# Nanobody variants against a DUF2218 domain-containing protein

The target is a DUF2218 domain-containing protein from Rhodobacterales.

Target sequence: MKKTGKAKMLVANPSQDDTSRTETKFRSVRAAGYLATMANHFSRKIEVTEVEGALHLQFICGLAVLRVSENTLHIRIEGPSKEEMQQTCQVVESHLLRFAFREEPEPPVWCDL

Starting nanobody, numbered sequentially along the chain: EVQLLESGGGEVQPGGSLRLSCAASGFLFEFFDMSWYRQAPGKQREWVSTIDDDGDTNYAESVKGRFTISRDNAKNTLYLQMSSLRAEDTAVYYCATKVPKKEGGRFKRVQYWGQGTLVTVKP

Structure prediction before any mutation:
């Protein structure tokens, strides 16, 4: 017998909108500082906005949405194709790891949605 | 995939000038540091110059004041203007960058190289 509870969870179906999405978390007591550094750095190059407590970085080939909660930087990336999403990931991760260099961070693990 | 294609090498007299170009594709060029390296015959590859994504530049002592690194982000192109060339500048010059490469669920920072362009300073 099937487990009772939510009989059907809404499952994102990637074939519906073709947008490629991925996300990661980066744990650090300095997460808020990294978020602020990201905002300042990228504001010289791209549109940077804050929407409902999240930082939005609008790249030419994708969107990065960043939020800090409980010493964790939450990052979601999306792009119109897998390649464009990954190019956006490359930029965001490269800069995060650069800013966090003194912590000697391990590269975060990304989960494709 | 990341691709780097150098051009502009050739033969030049001592004291002469040459401009190298590196066409870049496969990554968001304007957000990454770009470097030139060179390798003279029988020697190890050595760093020459770097320009970061904000346009700040650094040079090896042996080329300071003679070489100028620059970038054109609209054209995805890196340049090296070389002047006051000397015999010891003879080398294959390489364009280089470090870009994360996806391996499974994580990215690993990988150094990419172009094929190189030969600069020969004749006596």
């Amino acid at each position: 017998m099937k487990k009772t509870g939510k009989a059907k969870m809404l499952v994102a179906n990637p074939s519906q909108d073709d947008t490629s999405r991925t996300e990661t978390k980066f744990r650090s007591v300095r997460a808020a500082g990294y978020l602020a550094t990201m905002a300042n750095h990228f504001s010289r190059k791209i549109e940077v906005t804050e929407v409902e407590g999240a930082l939005h970085l609008q790249f030419i080939c994708g969107l990065a949405v960043l939020r800090v909660s409980e010493n964790t930087l939450h990052i979601r990336i999306e792009g119109p194709s897998k390649e464009e999403m990954q190019q956006t990931c490359q930029v965001v991760e490269s800069h995060l790891l650069r800013f966090a260099f003194r912590e000697e961070p391990e590269p975060p693990v990304w989960c494709d949605l | 995939e990341v691709q780097l294609l150098e051009s502009g090498g050739g033969e030049v007299q001592p004291g002469g000038s040459l401009r190298l170009s590196c066409a870049a594709s496969g990554f968001l060029f304007e957000f990454f540091d770009m470097s030139w390296y060179r390798q003279a015959p029988g020697k190890q590859r050595e760093w020459v110059s770097t320009i970061d994504d904000d346009g700040d530049t650094n040079y090896a002592e042996s080329v300071k004041g003679r070489f100028t690194i620059s970038r054109d982000n609209a054209k995805n192109t890196l340049y090296l203007q070389m002047s006051s060339l000397r015999a010891e500048d003879t080398a294959v010059y390489y364009c280089a960058t470090k870009v994360p490469k996806k391996e499974g669920g994580r990215f690993k920072r990988v150094q990419y190289w172009g094929q190189g362009t030969l600069v020969t300073v004749k006596p």

Every structure and binding outcome here is computed, and none comes from an experiment.

## 1. Position 27

Change: valine in place of Phe27, a CDR1 residue that grazes the target's Gln87 and Gln90. Predicted effect on the binder's hold: looser than in the starting design, which remains the incumbent, or best design so far. The mutant has no reliable binding pose. Such light contacts hardly explain this, though the ring may support the loop's shape.

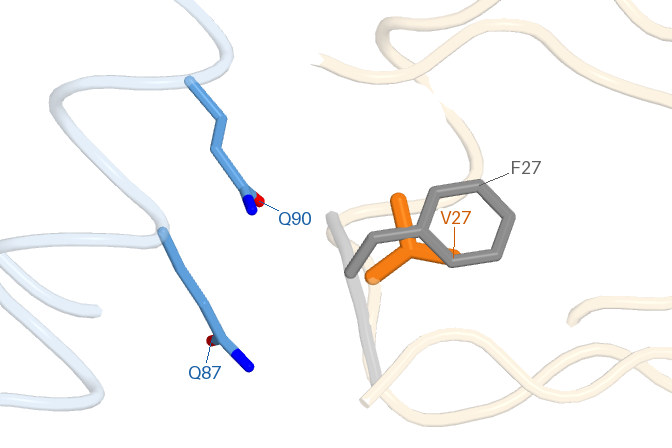
Valine (orange) in place of Phe27 (gray), with target Gln87 and Gln90 (blue). Dashes in these pictures mark polar contacts in a single prediction; some don't hold up in repeat predictions, and the text doesn't count them.

## 2. Positions 27, 53, 99 and 105

This mutant has threonine in place of both Phe27 and Asp53, asparagine in place of Val99 and glutamate in place of Gly105. In CDR2, Asp53 hydrogen-bonds to target His41, His95 and Lys45 and forms a salt bridge with Arg98. In CDR3, Val99 rests on target Gln90, and Gly105 pairs backbone to backbone with target Trp110.

For these substitutions, predicted binding is much lower. The binder cannot be placed with confidence, and no single change can be blamed.

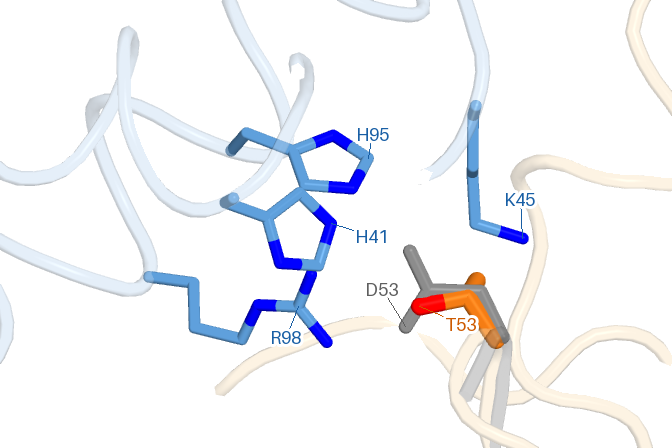
Threonine in place of Asp53, overlaid on the incumbent's pose, with target His41, Lys45, His95 and Arg98.

## 3. Position 31

Alanine goes in place of Phe31, whose CDR1 ring nestles among target Phe42, Lys45, Ile46, Phe59 and Val91. Once this substitution is made, the modelled interaction is severely undermined. No dependable pose emerges, probably because a methyl group leaves this largely hydrophobic pocket unfilled.

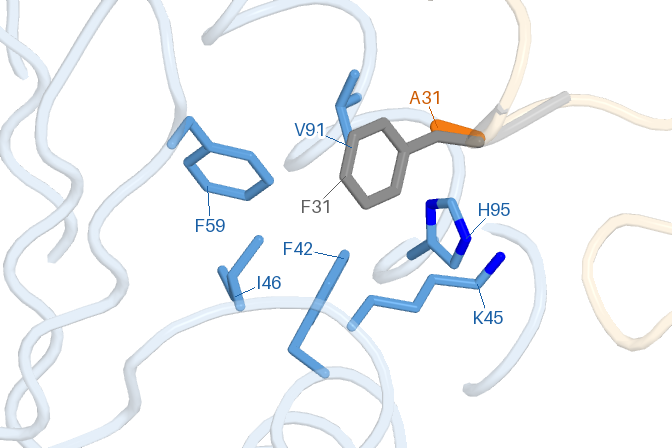
Alanine in place of Phe31, overlaid on the incumbent's pose, with target Phe42, Lys45, Ile46, Phe59 and Val91.

## 4. Positions 27, 33, 102 and 105

Change: asparagine in place of Phe27, tryptophan in place of Asp33, leucine in place of Lys102 and methionine in place of Gly105. Asp33 (CDR1) and Lys102 (CDR3) form salt bridges with target Arg98 and Asp112, respectively. Predicted effect on the hold: far looser. The pose is uncertain, and the cost of removing the charges cannot be separated from the other changes.

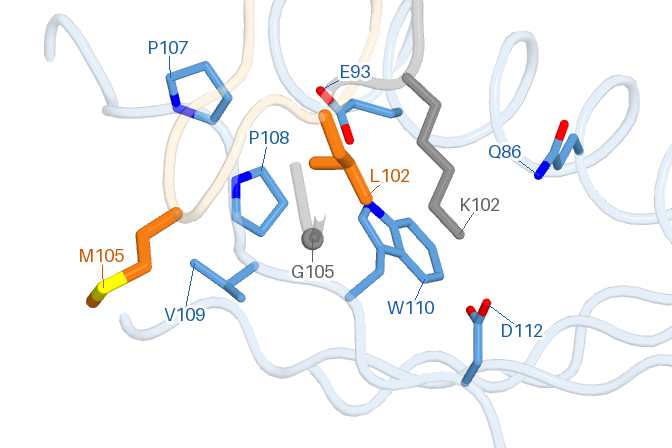
Methionine in place of Gly105 and leucine in place of Lys102, overlaid on the incumbent's pose, near target Trp110 and Asp112.

## 5. Position 100

Asparagine goes in place of Pro100, which lies in CDR3 against target Gln90 and Ser94 and makes a backbone hydrogen bond to Gln90. For this substitution, computed binding is lower. The new contacts are unresolved. Proline restricts the backbone, so it may hold the loop in a shape that suits the target helix.

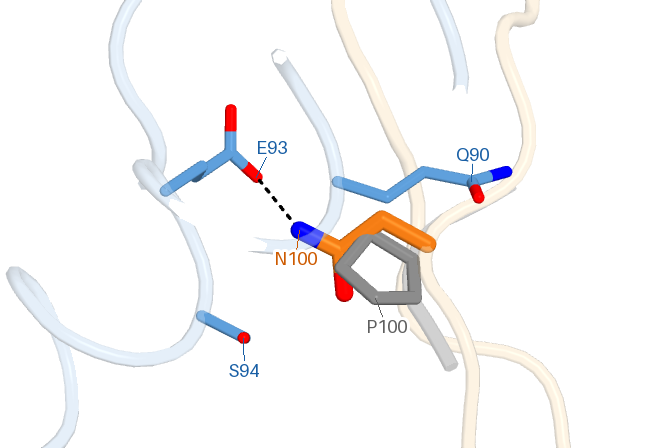
Asparagine in place of Pro100, with target Gln90, Glu93 and Ser94.

## 6. Position 53

Glutamate goes in place of Asp53, lengthening the acid that meets target His41, Lys45, His95 and Arg98. With this change made, the predicted interaction is strengthened, and the mutant becomes the incumbent.

Glu53 keeps the histidine hydrogen bonds and the Arg98 salt bridge, trades a backbone hydrogen bond to Lys45 for a salt bridge, and lies against His41, Lys45 and His95. Its extra reach seems to outweigh two losses elsewhere: binder Phe31 leaves target Ile46, and binder Asp33 no longer pairs with target Arg98.

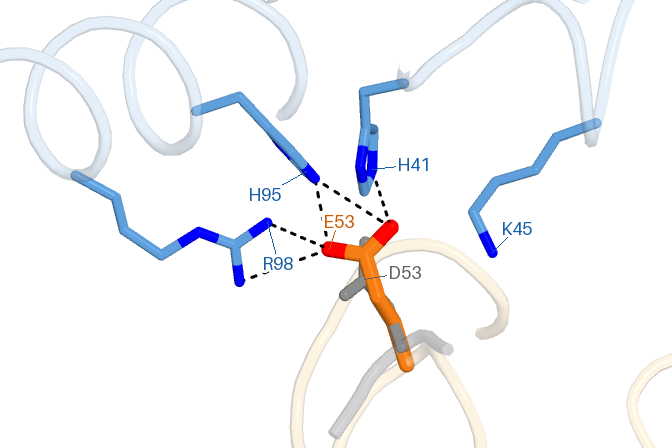
Glutamate in place of Asp53, with target His41, Lys45, His95 and Arg98.

## 7. Position 99

Change: histidine in place of Val99, which rests on target Gln90. Expected effect on the hold: much looser. The binder adopts a different pose, in which His99 only brushes target Ala36. The larger, polar ring probably does not fit where valine sits.

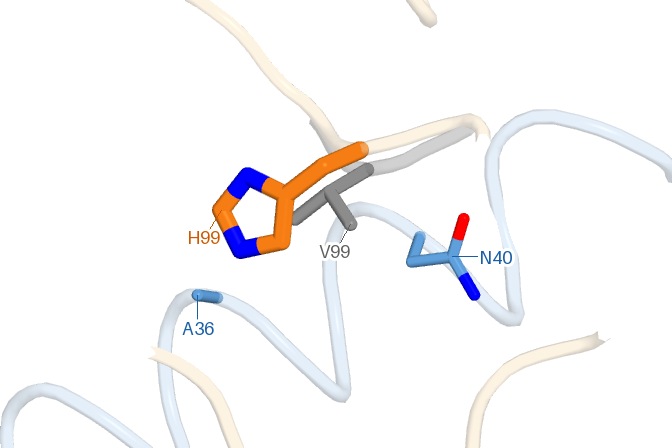
Histidine in place of Val99, with the incumbent overlaid on the new pose, near target Ala36 and Asn40.

## 8. Positions 30, 53, 54 and 102

This mutant has glycine in place of Glu30, aspartate in place of Glu53, asparagine in place of Asp54 and tyrosine in place of Lys102. Glu30 (CDR1) has no lasting target contact, while Glu53 engages the target's histidines and basic residues. Asp54 (CDR2) forms salt bridges with target Arg44 and Lys45, and Lys102 with target Asp112.

For this combination, predicted binding is much higher, and all four substitutions carry forward. Gly30 makes a backbone hydrogen bond to target Lys45, and Tyr102 leans on target Gln86. Asp53 keeps the same polar partners with less packing, Asn54 skims target His41 and Lys45, and binder Arg106 leaves target Val109. No one substitution can take the credit, but the salt bridges at 54 and 102 appear dispensable in this setting.

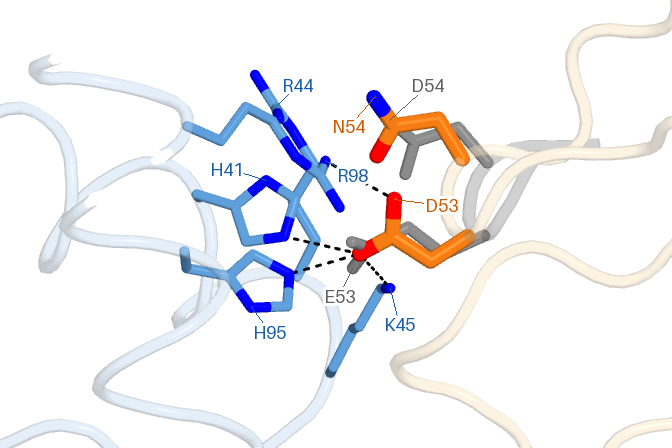
Aspartate in place of Glu53 and asparagine in place of Asp54, with target His41, Arg44, Lys45, His95 and Arg98.

## 9. Position 53

Glutamate goes in place of Asp53, which now hydrogen-bonds to target His41, His95 and Lys45 and pairs with the charges of Lys45 and Arg98. Once it is in, the modelled interaction is strengthened, giving a new incumbent. Glu53 gives up the backbone hydrogen bond to Lys45, keeps the rest and adds packing against both histidines and Lys45. Together with mutant 6, this suggests that the additional methylene improves the fit.

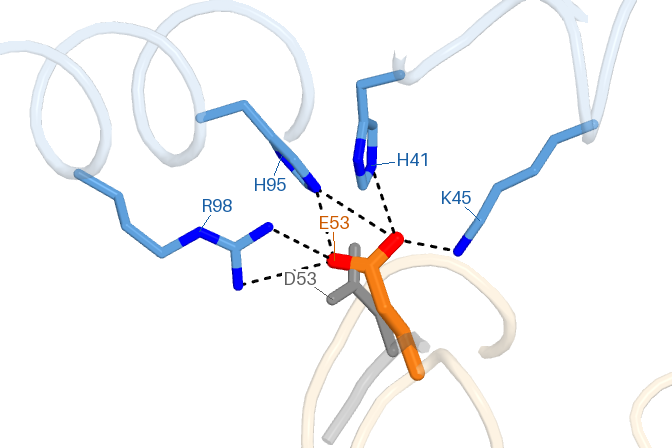
Glutamate in place of Asp53, beside target His41, Lys45, His95 and Arg98.

## 10. Position 53

Change: leucine in place of Glu53, the acid held among target His41, Lys45, His95 and Arg98. Predicted effect on the hold: far looser. No trustworthy pose results. Leucine has similar bulk, but its side chain forms neither hydrogen bonds nor salt bridges, so packing alone seems insufficient here.

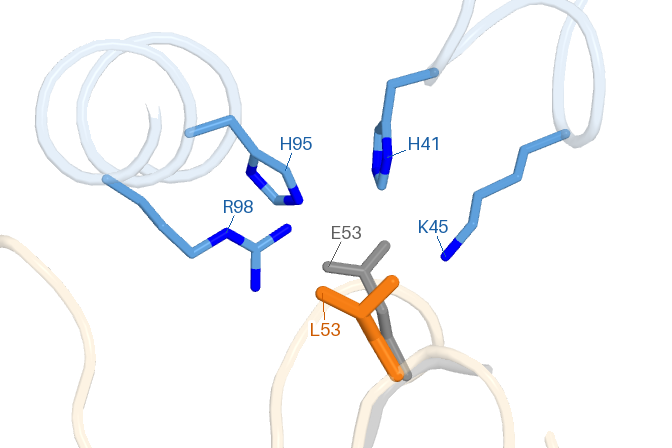
Leucine in place of Glu53, overlaid on the incumbent's pose, with target His41, Lys45, His95 and Arg98.

## 11. Position 104

Aspartate goes in place of Gly104, a CDR3 residue with no persistent target contact. For this substitution, computed binding is about steady, and the incumbent keeps glycine. Asp104 finds no stable partner either, which probably explains the tolerance.

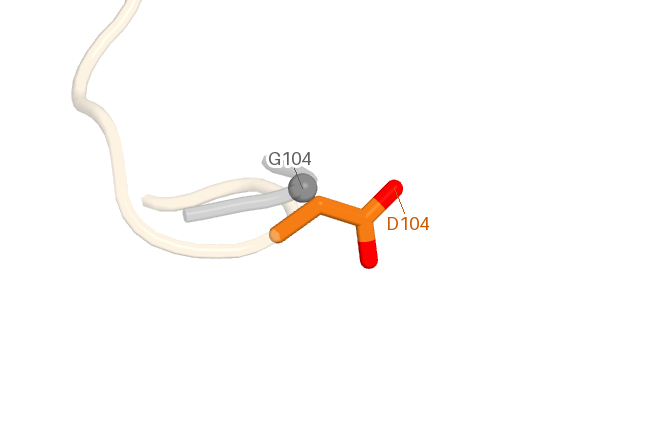
Aspartate in place of Gly104, with no target residue near enough to show.

## 12. Position 54

Tryptophan goes in place of Asn54, which only grazes target Lys45. Once this change is made, the predicted interaction is undermined. Trp54 lies against target His41, Arg44 and Lys45, and binder Phe107 gains contact with target Gln86. These added contacts do not explain the decline, although covering charged groups with a bulky ring may carry a cost.

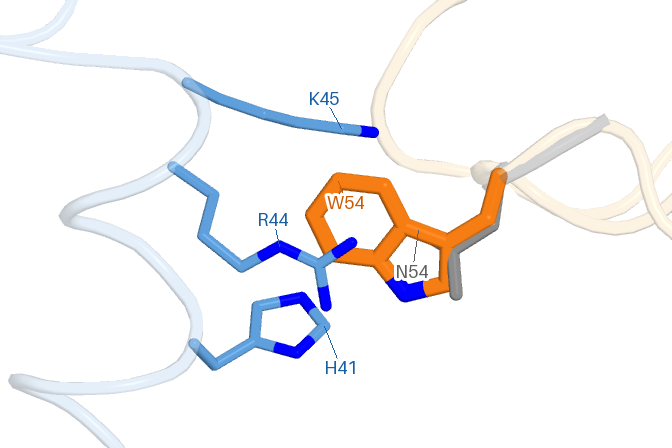
Tryptophan in place of Asn54, with target His41, Arg44 and Lys45.

## 13. Position 31

Change: tyrosine in place of Phe31, in the pocket formed by target Phe42, Lys45, Ile46, Phe59 and Val91. Modelled effect on the hold: much looser. Tyr31 loses Ile46 but retains the other neighbours. The pocket probably lacks the room or the hydrogen-bond partner that a buried hydroxyl needs.

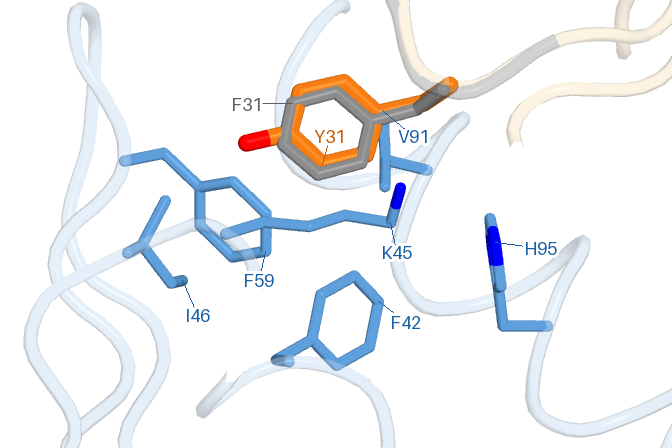
Tyrosine in place of Phe31, with target Phe42, Lys45, Ile46, Phe59 and Val91.

## 14. Positions 26, 31, 53 and 54

This mutant has glutamine in place of Gly26, leucine in place of Phe31, asparagine in place of Glu53 and glutamate in place of Asn54. Gly26 (CDR1) brushes target Gln87 and Gln90, and Asn54 brushes target Lys45. Phe31 and Glu53 occupy the hydrophobic pocket and the basic patch.

For this set, expected binding is far lower, with no settled pose. Mutants 3, 10 and 13 make positions 31 and 53 plausible causes, but neither is isolated here.

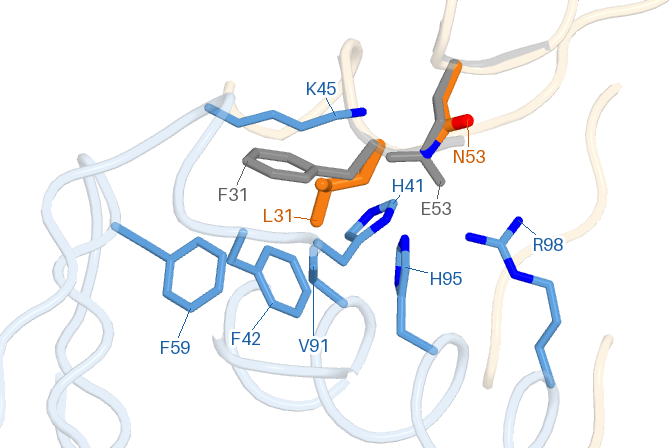
Leucine in place of Phe31 and asparagine in place of Glu53, overlaid on the incumbent's pose, near target His41, Phe42, Phe59 and Arg98.

## 15. Position 32

Leucine goes in place of Phe32, a CDR1 ring lying on target Gln90 and Val91. Once it is in, the computed interaction is badly undermined. The pose shifts, leaving Leu32 in faint contact with target Asn40. Binder Leu28, Phe31 and Val99 part from target Gln87, Ile46 and Gln90, respectively, which suggests that the ring helps seat its neighbours.

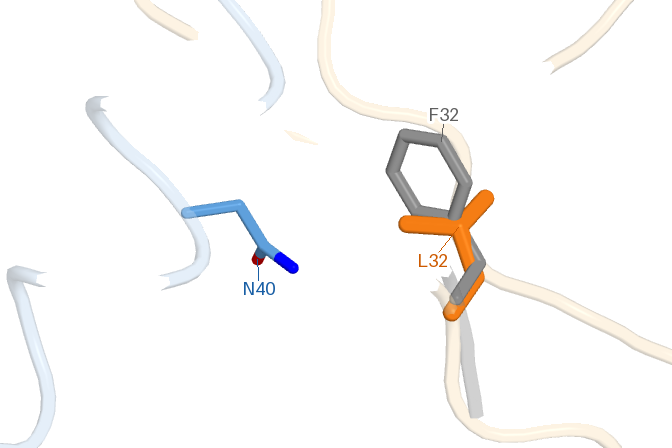
Leucine in place of Phe32, with the incumbent overlaid on the new pose, near target Asn40.

## 16. Positions 26, 31, 32 and 107

Change: alanine in place of Gly26, valine in place of Phe31, asparagine in place of Phe32 and proline in place of Phe107. Both CDR1 rings touch target Val91, while Phe107 in CDR3 sits against target Cys89, Gln90, Glu93 and Trp110. Predicted effect on the hold: far looser. The binder has no clear placement. Removing three aromatic rings probably strips much of its packing, though their shares are unknown.

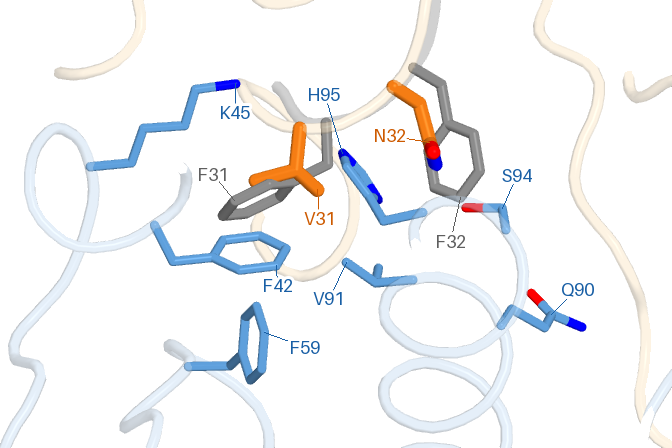
Valine in place of Phe31 and asparagine in place of Phe32, near target Phe42, Phe59, Gln90 and Val91.

## 17. Positions 28, 53, 102 and 106

This mutant has asparagine in place of Leu28, valine in place of Glu53, tryptophan in place of Tyr102 and glycine in place of Arg106. Leu28 (CDR1) contacts target Cys61, Gln87 and Val91, Glu53 the basic patch, and Tyr102 target Gln86. Arg106 (CDR3) lies on target Val109 and hydrogen-bonds to the backbone of target Pro107.

For these changes, modelled binding is much lower, and the contacts are unresolved. By analogy with mutant 10, losing the acid could suffice, so little follows about the other positions.

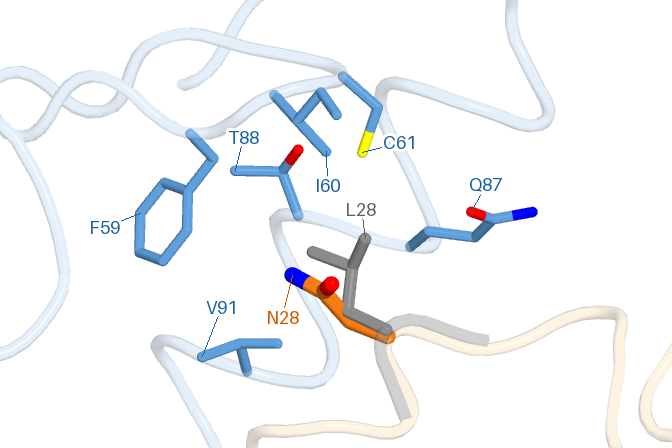
Asparagine in place of Leu28, overlaid on the incumbent's pose, near target Cys61, Gln87 and Val91.

## 18. Position 102

Leucine goes in place of Tyr102, which leans on target Gln86. With this substitution made, the predicted interaction is undermined. Leu102 scarcely reaches Gln86, so the longer, flat ring probably offers the glutamine a better surface.

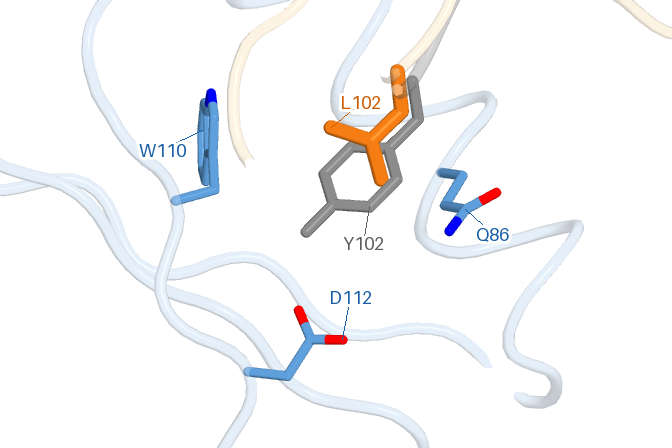
Leucine in place of Tyr102, with target Gln86, Trp110 and Asp112.

## 19. Positions 31, 32, 100 and 107

Change: aspartate in place of Phe31, tyrosine in place of Phe32, valine in place of Pro100 and arginine in place of Phe107. Phe31 fills the hydrophobic pocket, and the other three all touch target Gln90. Expected effect on the hold: far looser. No reliable pose forms. Putting charges where rings pack is a likely cost, but the substitutions cannot be judged separately.

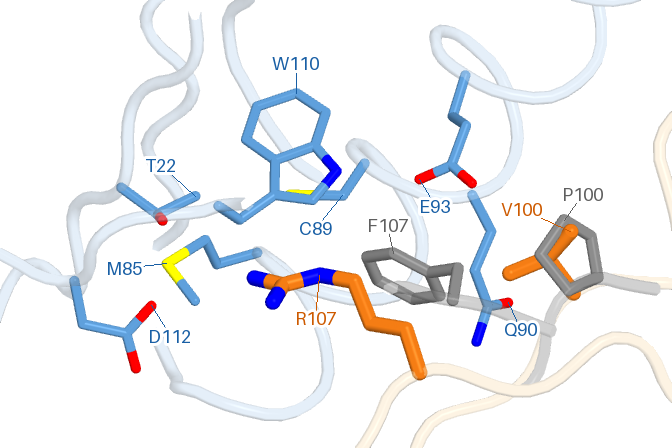
Arginine in place of Phe107 and valine in place of Pro100, near target Cys89, Gln90, Glu93 and Trp110.

## The top-ranked design

Mutant 9 ranks highest, with a confidently modelled interface and much stronger predicted binding than the start. It carries glycine in place of Glu30, glutamate in place of Asp53, asparagine in place of Asp54 and tyrosine in place of Lys102.

Final sequence: EVQLLESGGGEVQPGGSLRLSCAASGFLFGFFDMSWYRQAPGKQREWVSTIDENGDTNYAESVKGRFTISRDNAKNTLYLQMSSLRAEDTAVYYCATKVPKYEGGRFKRVQYWGQGTLVTVKP

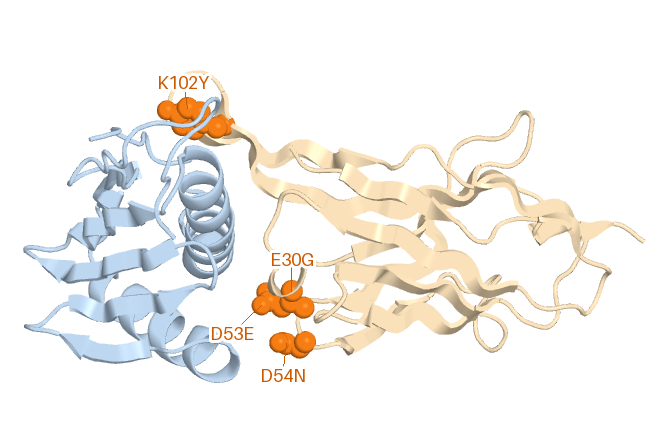
The final complex, with the target pale blue, the binder pale orange and side chains that differ from the start as orange spheres.

## What this target wants from a binder

The predictions favor aromatic packing beside a well-placed acid. Binder Phe31 fills the pocket around target Phe42, Phe59 and Val91, and binder Phe32 covers target Gln90 and Val91. At binder position 53, a carboxylate suits target His41, Lys45, His95 and Arg98, with glutamate preferred to aspartate.

In CDR3, they favor compact Val99, rigid Pro100 and aromatic Tyr102 along the target helix bearing Gln86 and Gln90. Binder Phe27 is worth keeping despite its light contacts. Binder Leu28, Gly105, Arg106 and Phe107 also line the interface, but they change only in combinations, so their individual importance is uncertain.

The predictions argue against shrinking or hydroxylating the ring at binder position 31, and against leucine at 32, 53 or 102, histidine at 99 and tryptophan at 54. A side chain's fit in shape and polarity appears to matter more than how much of the target it touches.